Client: The target is a YolD-like family protein from Hymenobacteraceae: METSHLHPHLVDKEDIPQLKFAHEDVLTDKIEKVKRLHDLKWAAHLGNEYHGKVNILFQTETGDVKRVETTIWAYDQDFVTLKSGTVMPVRCIISIEHI

The starting nanobody, numbered sequentially along the chain like the target, is: QVQLQESGGGLVQAGGSLRLSCKASGITFSLSRVTWYRQAPGKERELVALIFSSGKTFTVDSVKGRFTISRDNVQNTVYLEMNNLKPEDTAVYYCNAVEALTMEQYWGQGTQVTVSS

Predicted structure:
């Protein structure tokens, strides 16, 4: 499958704490927001039960789209907590994808 | 302006219990994720437990069943109830808060927990 026109820069997970994230929710559609929370649920299950990684596609405060491969430990409506406690706001997350 | 103050540490014998408190001021506590970390001498700081503003919690496997995190949004305080303590739990315990709106992080000064055999 070809995705050559969709190449968000991969960010090292160690660099996440130094990033600034989108201030407003990157999704505007309510159905997409609900899907994102459902995806976080299966991703956290994958991370806790199987130590599996996911791709998180997200937007920075300057509008740049990036991705990170990491394990999700926990989430709620405001926060995603990654392995070792690193935090991202849910509002910056465009999608969560299987590796 | 923002302050997190840990308390409740001390010296306890193995098998004993302690309750740590993290009292917050100067932040919107009801919208914050609060996390307990610990750091033993010569080791990296590690996450122990966290609680979201919703009340949802996460606890690492090494302390699951022994440690419980809870929050009181009226008193702006997060607790860590530590039971069946082991010498391996000896560390400085730090409280960390992240505000949802700003993503600003705040740390307390730490409280020492020492578990003797």
């Amino acid at each position: 499958m070809e995705t050559s026109h969709l190449h968000p820069h991969l960010v090292d997970k160690e660099d996440i704490p130094q990033l600034k994230f989108a201030h407003e929710d990157v999704l505007t559609d309510k159905i997409e927001k609900v899907k994102r929370l459902h995806d976080l649920k299966w991703a956290a299950h994958l991370g806790n039960e199987y130590h599996g990684k996911v791709n998180i596609l997200f937007q920075t405060e300057t509008g740049d789209v990036k991705r990170v491969e990491t394990t999700i430990w926990a989430y709620d409506q405001d926060f995603v907590t990654l392995k070792s406690g690193t935090v991202m706001p849910v509002r910056c997350i465009i999608s969560i994808e299987h590796i | 302006q923002v302050q997190l103050q840990e308390s409740g540490g001390g010296l306890v014998q193995a098998g004993g219990s302690l309750r740590l408190s993290c009292k917050a001021s100067g932040i919107t506590f009801s919208l914050s994720r609060v996390t307990w970390y610990r750091q033993a001498p010569g080791k990296e700081r590690e996450l122990v437990a966290l609680i979201f503003s919703s009340g949802k919690t996460f606890t690492v496997d090494s302390v699951k069943g022994r440690f419980t995190i809870s929050r009181d949004n009226v008193q702006n305080t997060v607790y860590l109830e530590m039971n069946n303590l082991k010498p391996e739990d000896t560390a400085v315990y730090y409280c960390n808060a992240v505000e949802a709106l700003t993503m600003e992080q705040y740390w307390g000064q730490g409280t020492q927990v020492t578990v003797s055999s």

Consultant: The structures are computed, and every effect on binding is a judgment drawn from a predicted interface, with nothing measured.

Client: Binder K56 in CDR2 hydrogen-bonds to the backbone of target Y75, and binder V98 in CDR3 rests against target F79 and V87. What do K56D and V98Y do together?

Consultant: They are predicted to diminish binding sharply, so the starting design remains the incumbent, our best so far. Y98 keeps the valine's partners, but D56 makes no lasting contact, and binder R33 loses target G85 and V87. Either the lost hydrogen bond donor or the bulky tyrosine could be responsible.

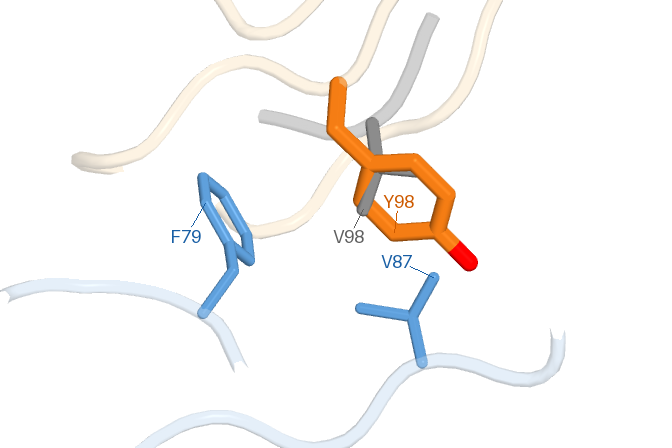
V98Y is shown beside target F79 and V87, with the old side chain gray, the new one orange and target residues blue. Dashes in these pictures mark polar contacts in a single prediction; some don't hold up in repeat predictions, and the text doesn't count them.

Client: In CDR1, R33 lies against target F79 and V87 and hydrogen-bonds to T81 and the G85 backbone. What about R33H?

Consultant: That is predicted to be damaging. Histidine still touches F79 and V87 but makes neither hydrogen bond, probably because it lacks arginine's reach.

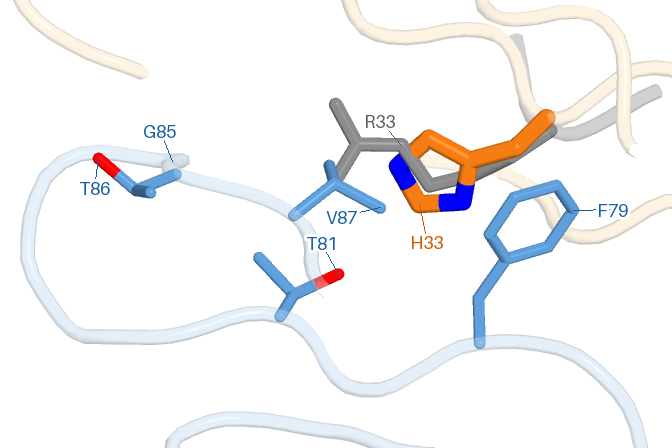
R33H is shown with target F79, T81, G85, T86 and V87.

Client: Suppose we combine F52L and A100Y. Binder F52 covers target A74, Y75, D76 and F79, while A100 touches D78 and F79 and bonds through its backbone to R91.

Consultant: Binding is predicted to diminish greatly, and the complex cannot be modelled reliably. Removing a broad ring or crowding the alanine's site might each do this; the pair cannot tell us which.

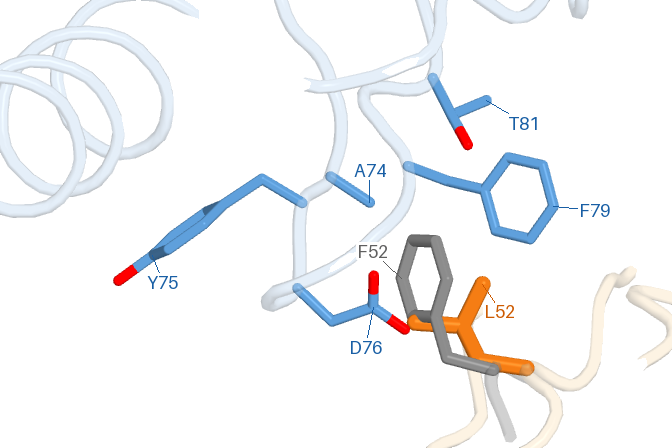
F52L is shown with target A74, Y75, D76, F79 and T81.

Client: S32 in CDR1 only grazes target F79. How does S32N fare?

Consultant: It is predicted to be severely damaging. N32 has no persistent partner. Binder S53 gains a hydrogen bond to target D78 and binder L47 leaves target S84, but these changes hardly explain so large a loss.

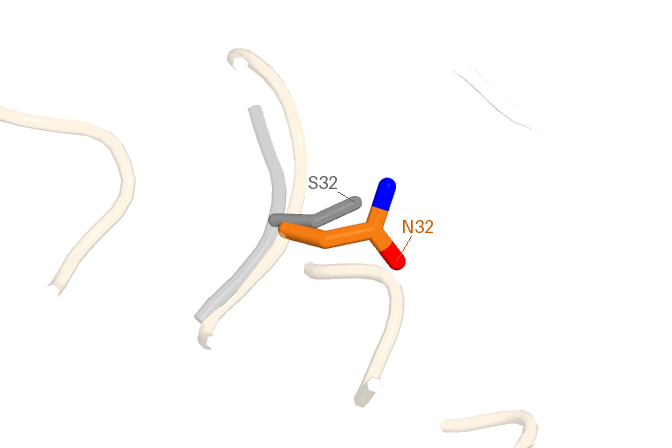
S32N is shown with no target residue near enough to draw.

Client: L50 in CDR2 sits against target T81. What happens with L50P?

Consultant: The variant is predicted to diminish binding drastically, with no trustworthy placement on the target. Proline lacks a backbone NH and restricts the chain, so it may distort the strand leading to binder F52.

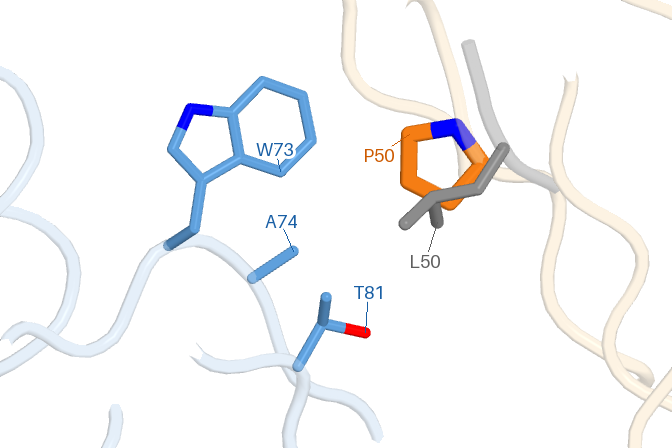
L50P is shown with target W73, A74 and T81.

Client: And A100P with L101R? Both old CDR3 residues use their backbones to hydrogen-bond to target R91, and A100 also touches D78 and F79.

Consultant: This pair is predicted to boost binding, and the variant becomes the incumbent. The contacts stay the same, so they do not explain the gain. Proline may steady the loop, or arginine may suit an exposed position better than leucine, but neither can be credited alone.

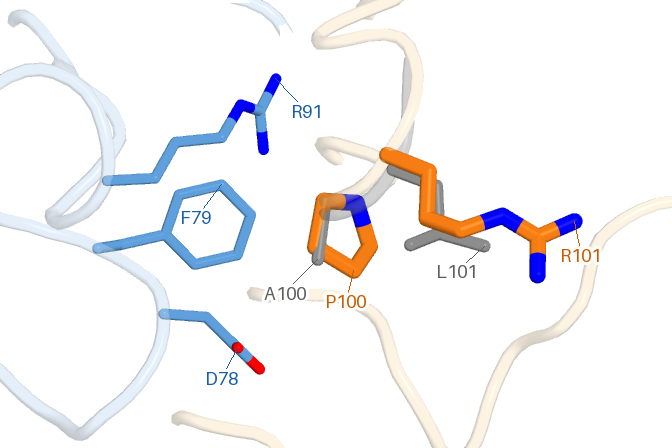
A100P and L101R are shown with target D78, F79 and R91.

Client: On that background, consider R33K with V98T. Both old residues meet target F79 and V87, and R33 also bonds to T81 and G85.

Consultant: Together they are predicted to be highly damaging, and no dependable complex emerges. Lysine keeps the charge without arginine's spread of hydrogen bond donors, and threonine puts a hydroxyl against a hydrophobic patch. Either could matter.

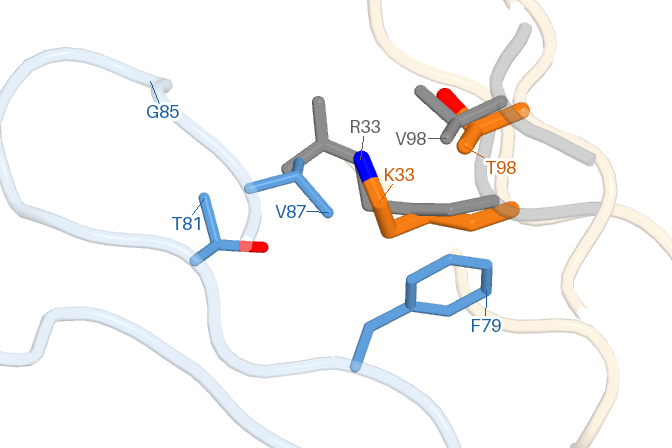
R33K and V98T are shown with target F79, T81, G85 and V87.

Client: F58 in CDR2 lies against target W73 and A74. What is the call on F58Y?

Consultant: It is predicted to diminish binding steeply. The ring keeps both partners and binder L50 gains contact with W73, but binder R33 loses its bond to G85 and L47 leaves S84. Accommodating the hydroxyl may nudge the binder out of register.

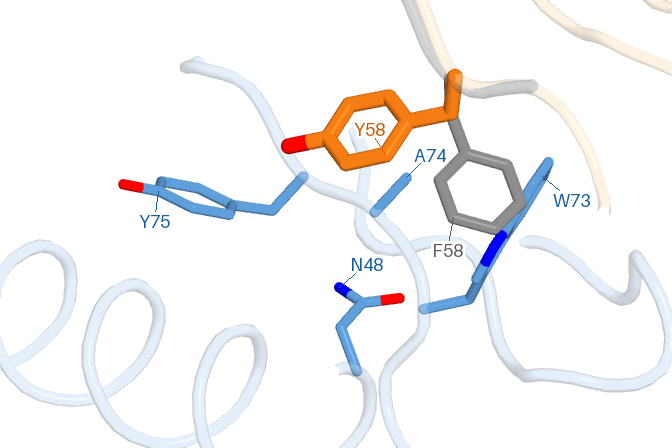
F58Y is shown with target N48, W73, A74 and Y75.

Client: M103 in CDR3 spans target F79, V87, M88 and P89. How about M103I?

Consultant: That replacement is predicted to be very damaging. Isoleucine retains F79 and P89 but misses V87 and M88. A shorter, branched chain probably cannot follow this surface as flexible methionine does.

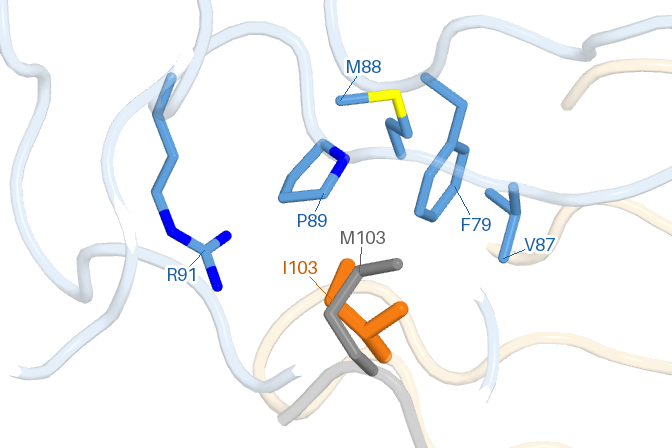
M103I is shown with target F79, V87, M88, P89 and R91.

Client: The incumbent's P100 touches target D78 and F79, with a backbone bond to R91. What does P100Y do?

Consultant: Binding is predicted to diminish heavily. The binder settles differently, with Y100 against target I31, E32 and K35, and binder R101 loses its bond to R91. Tyrosine seems too large for the original site, which may also bear on the earlier variant containing A100Y.

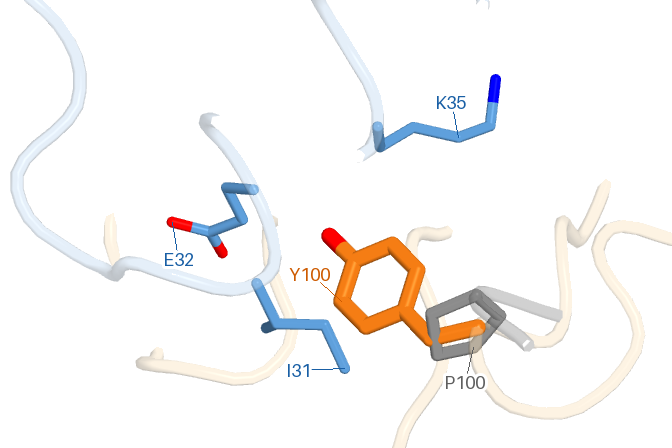
P100Y is shown with target I31, E32 and K35, the earlier binder superimposed on the variant's placement.

Client: L31 in CDR1 has no regular contact with the target. What about L31N?

Consultant: It is predicted to be advantageous and joins P100 and R101 in the new incumbent. N31 makes no lasting contact either, and binder L47 even loses target S84, so contacts do not account for the gain. A polar residue may simply suit this loop position better.

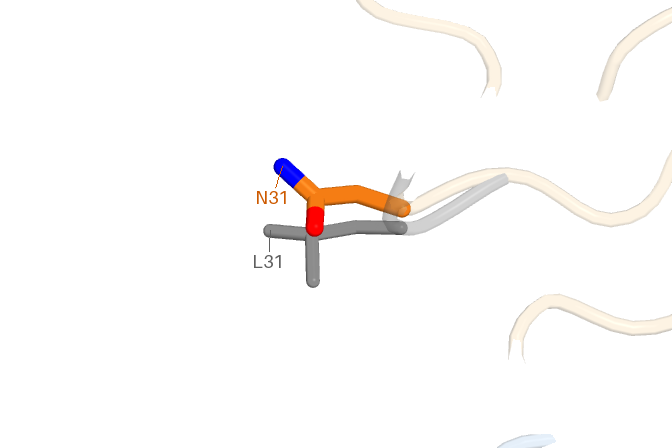
L31N is shown with no target residue within drawing range.

Client: Take F52N with Q105I. Binder F52 covers target A74, Y75, D76 and F79, while Q105 in CDR3 just brushes V87.

Consultant: The combination is predicted to diminish binding severely, leaving the binder's position uncertain. I suspect the loss of the ring, since the variant with F52L behaves similarly, but both carry a second replacement.

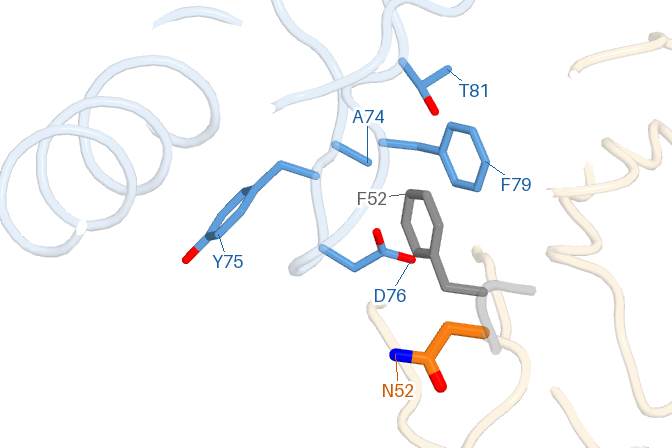
F52N is shown with target A74, Y75, D76, F79 and T81.

Client: Back at P100, with its contacts to target D78, F79 and R91, what does P100I give?

Consultant: Isoleucine is predicted to boost binding, making this variant the incumbent. It keeps those contacts, while binder L47 regains target S84, binder S53 hydrogen-bonds to target D78, and the backbone of binder S54 bonds to target D76. A medium aliphatic side chain may fill the space beside F79 and help CDR2 seat against the acidic loop.

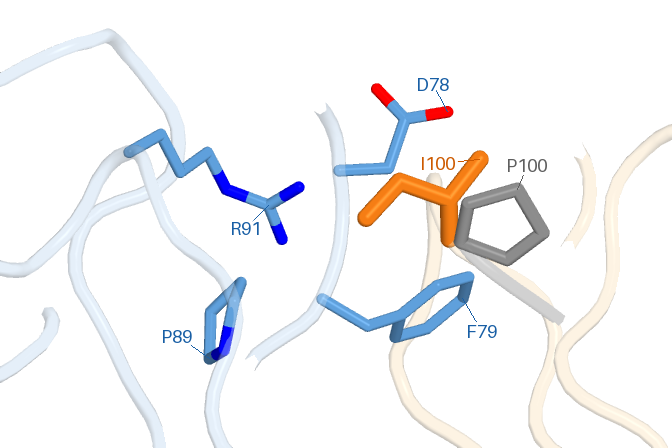
P100I is shown with target D78, F79, P89 and R91.

Client: I100 now sits against target D78 and F79 and keeps the backbone bond to R91. And I100F?

Consultant: That is predicted to be damaging, so isoleucine stays. Phenylalanine has the same partners, which leaves the cause unclear. Taken with tyrosine, it suggests that an aromatic ring fits here less well than a compact aliphatic group.

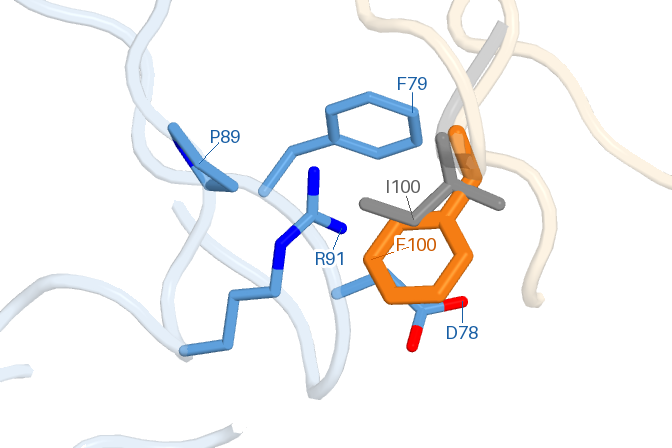
I100F is shown with target D78, F79, P89 and R91.

Client: S53 in CDR2 hydrogen-bonds to target D78. What follows from S53H?

Consultant: It is predicted to diminish binding. Histidine keeps the bond and also leans on D78, but binder V98 loses target F79. The larger side chain may prop the binder away from that hydrophobic surface.

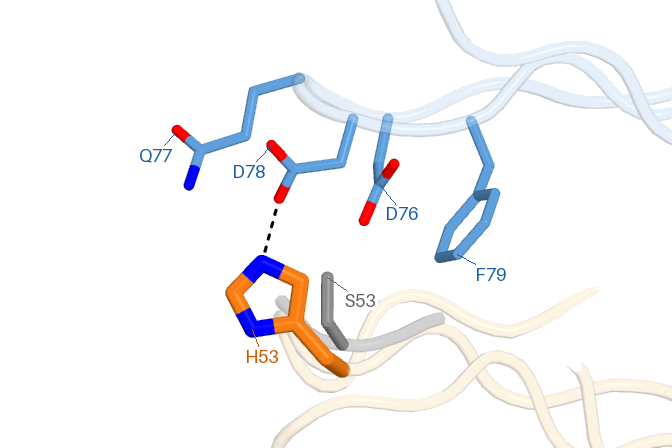
S53H is shown with target D76, Q77, D78 and F79.

Client: Binder L50 meets target T81, and binder F58 meets W73 and A74. What if we make L50Y and F58W?

Consultant: They are predicted to be extremely damaging, and no credible arrangement of the complex appears. Enlarging these neighboring side chains probably overfills the interface, though their effects cannot be separated.

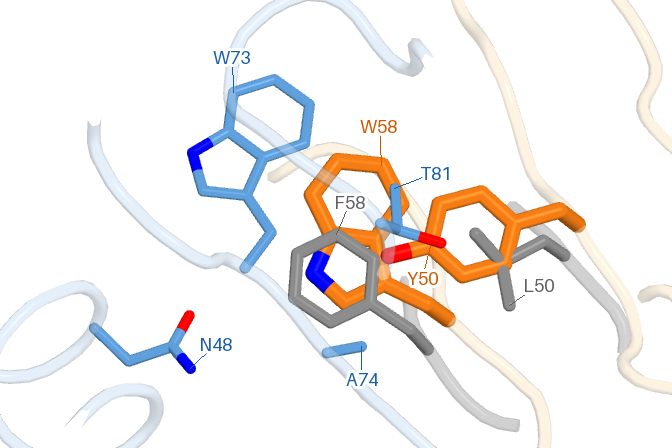
L50Y and F58W are shown with target N48, W73, A74 and T81.

Client: What about F58L alone, again replacing the ring that rests on target W73 and A74?

Consultant: Binding is predicted to diminish greatly, with no reliable fit to inspect. Leucine is hydrophobic but offers no flat face to W73. Since tyrosine also fares badly, the site seems to favor phenylalanine's particular size and shape.

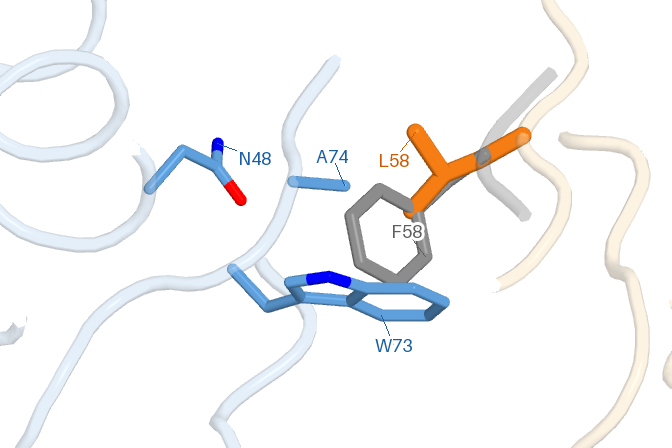
F58L is shown with target N48, W73 and A74.

Client: Returning to binder S53 and its hydrogen bond to target D78, how does S53E do?

Consultant: Glutamate is predicted to be seriously damaging, and the binding geometry becomes uncertain. It would bring a negative charge toward target D76 and D78. Repulsion on top of added bulk could explain why it fares worse than histidine.

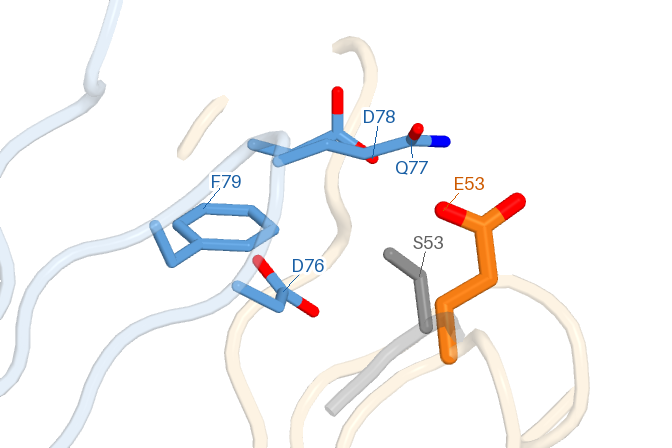
S53E is shown with target D76, Q77, D78 and F79.

Client: With N31 and I100 in place, what does M103I do? The methionine still spans target F79, V87, M88 and P89.

Consultant: Here too it is predicted to diminish binding sharply. Isoleucine again misses V87 and M88, the binder moves on the target, and binder L47 loses S84. The same loss on both backgrounds supports a need for methionine's reach.

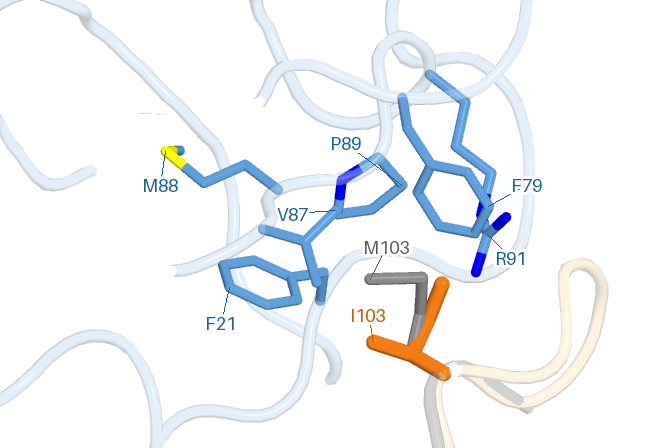
M103I is shown with target F21, F79, V87, M88, P89 and R91.

Client: Which design is best overall?

Consultant: The one carrying L31N, A100I and L101R relative to the start. It is predicted to boost binding greatly, and its interface is modelled with confidence. Its sequence is: QVQLQESGGGLVQAGGSLRLSCKASGITFSNSRVTWYRQAPGKERELVALIFSSGKTFTVDSVKGRFTISRDNVQNTVYLEMNNLKPEDTAVYYCNAVEIRTMEQYWGQGTQVTVSS

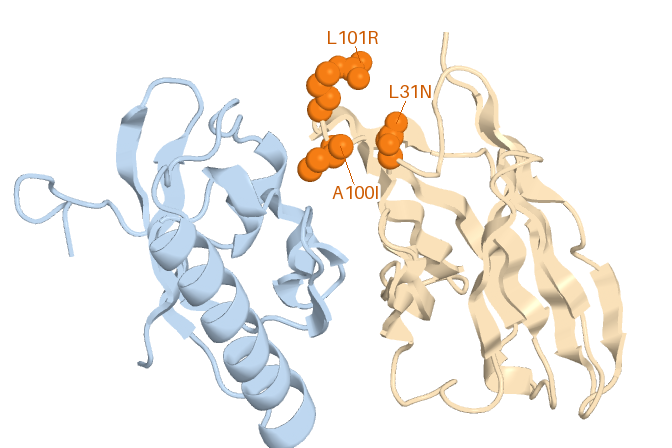
The final complex is shown with the target pale blue, the binder pale orange and side chains that differ from the start as orange spheres.

Client: So what does this target want from a binder?

Consultant: The predictions favor close coverage of its exposed strands. Around target F79 and V87, that means binder V98, a long, flexible M103, and R33, whose reach adds hydrogen bonds to T81 and G85. Along target W73 to D76, they favor phenylalanine at binder 58 and probably at 52, though the latter is only changed in pairs. Binder L47 and L50 meet target W73, S84 and T81, and binder K56 bonds to the Y75 backbone.

At the acidic loop holding target D76 and D78, small hydrogen-bonding side chains look best, as in binder S53 and S54. Binder 100 favors medium, aliphatic isoleucine, with the backbone there and at R101 bonding to target R91. Off the contact surface, asparagine is favored over leucine at binder 31. The final model also has binder Y37 bonding to the target G85 backbone and binder E104 forming a salt bridge with target K20, though no variant tests either.

The predictions argue against aromatic rings at binder 100, bulk or negative charge at 53, proline at 50, asparagine at 32, and shorter side chains at 33 or 103. Even replacements that look conservative, such as F58Y and M103I, are predicted to be very damaging on this closely fitted surface.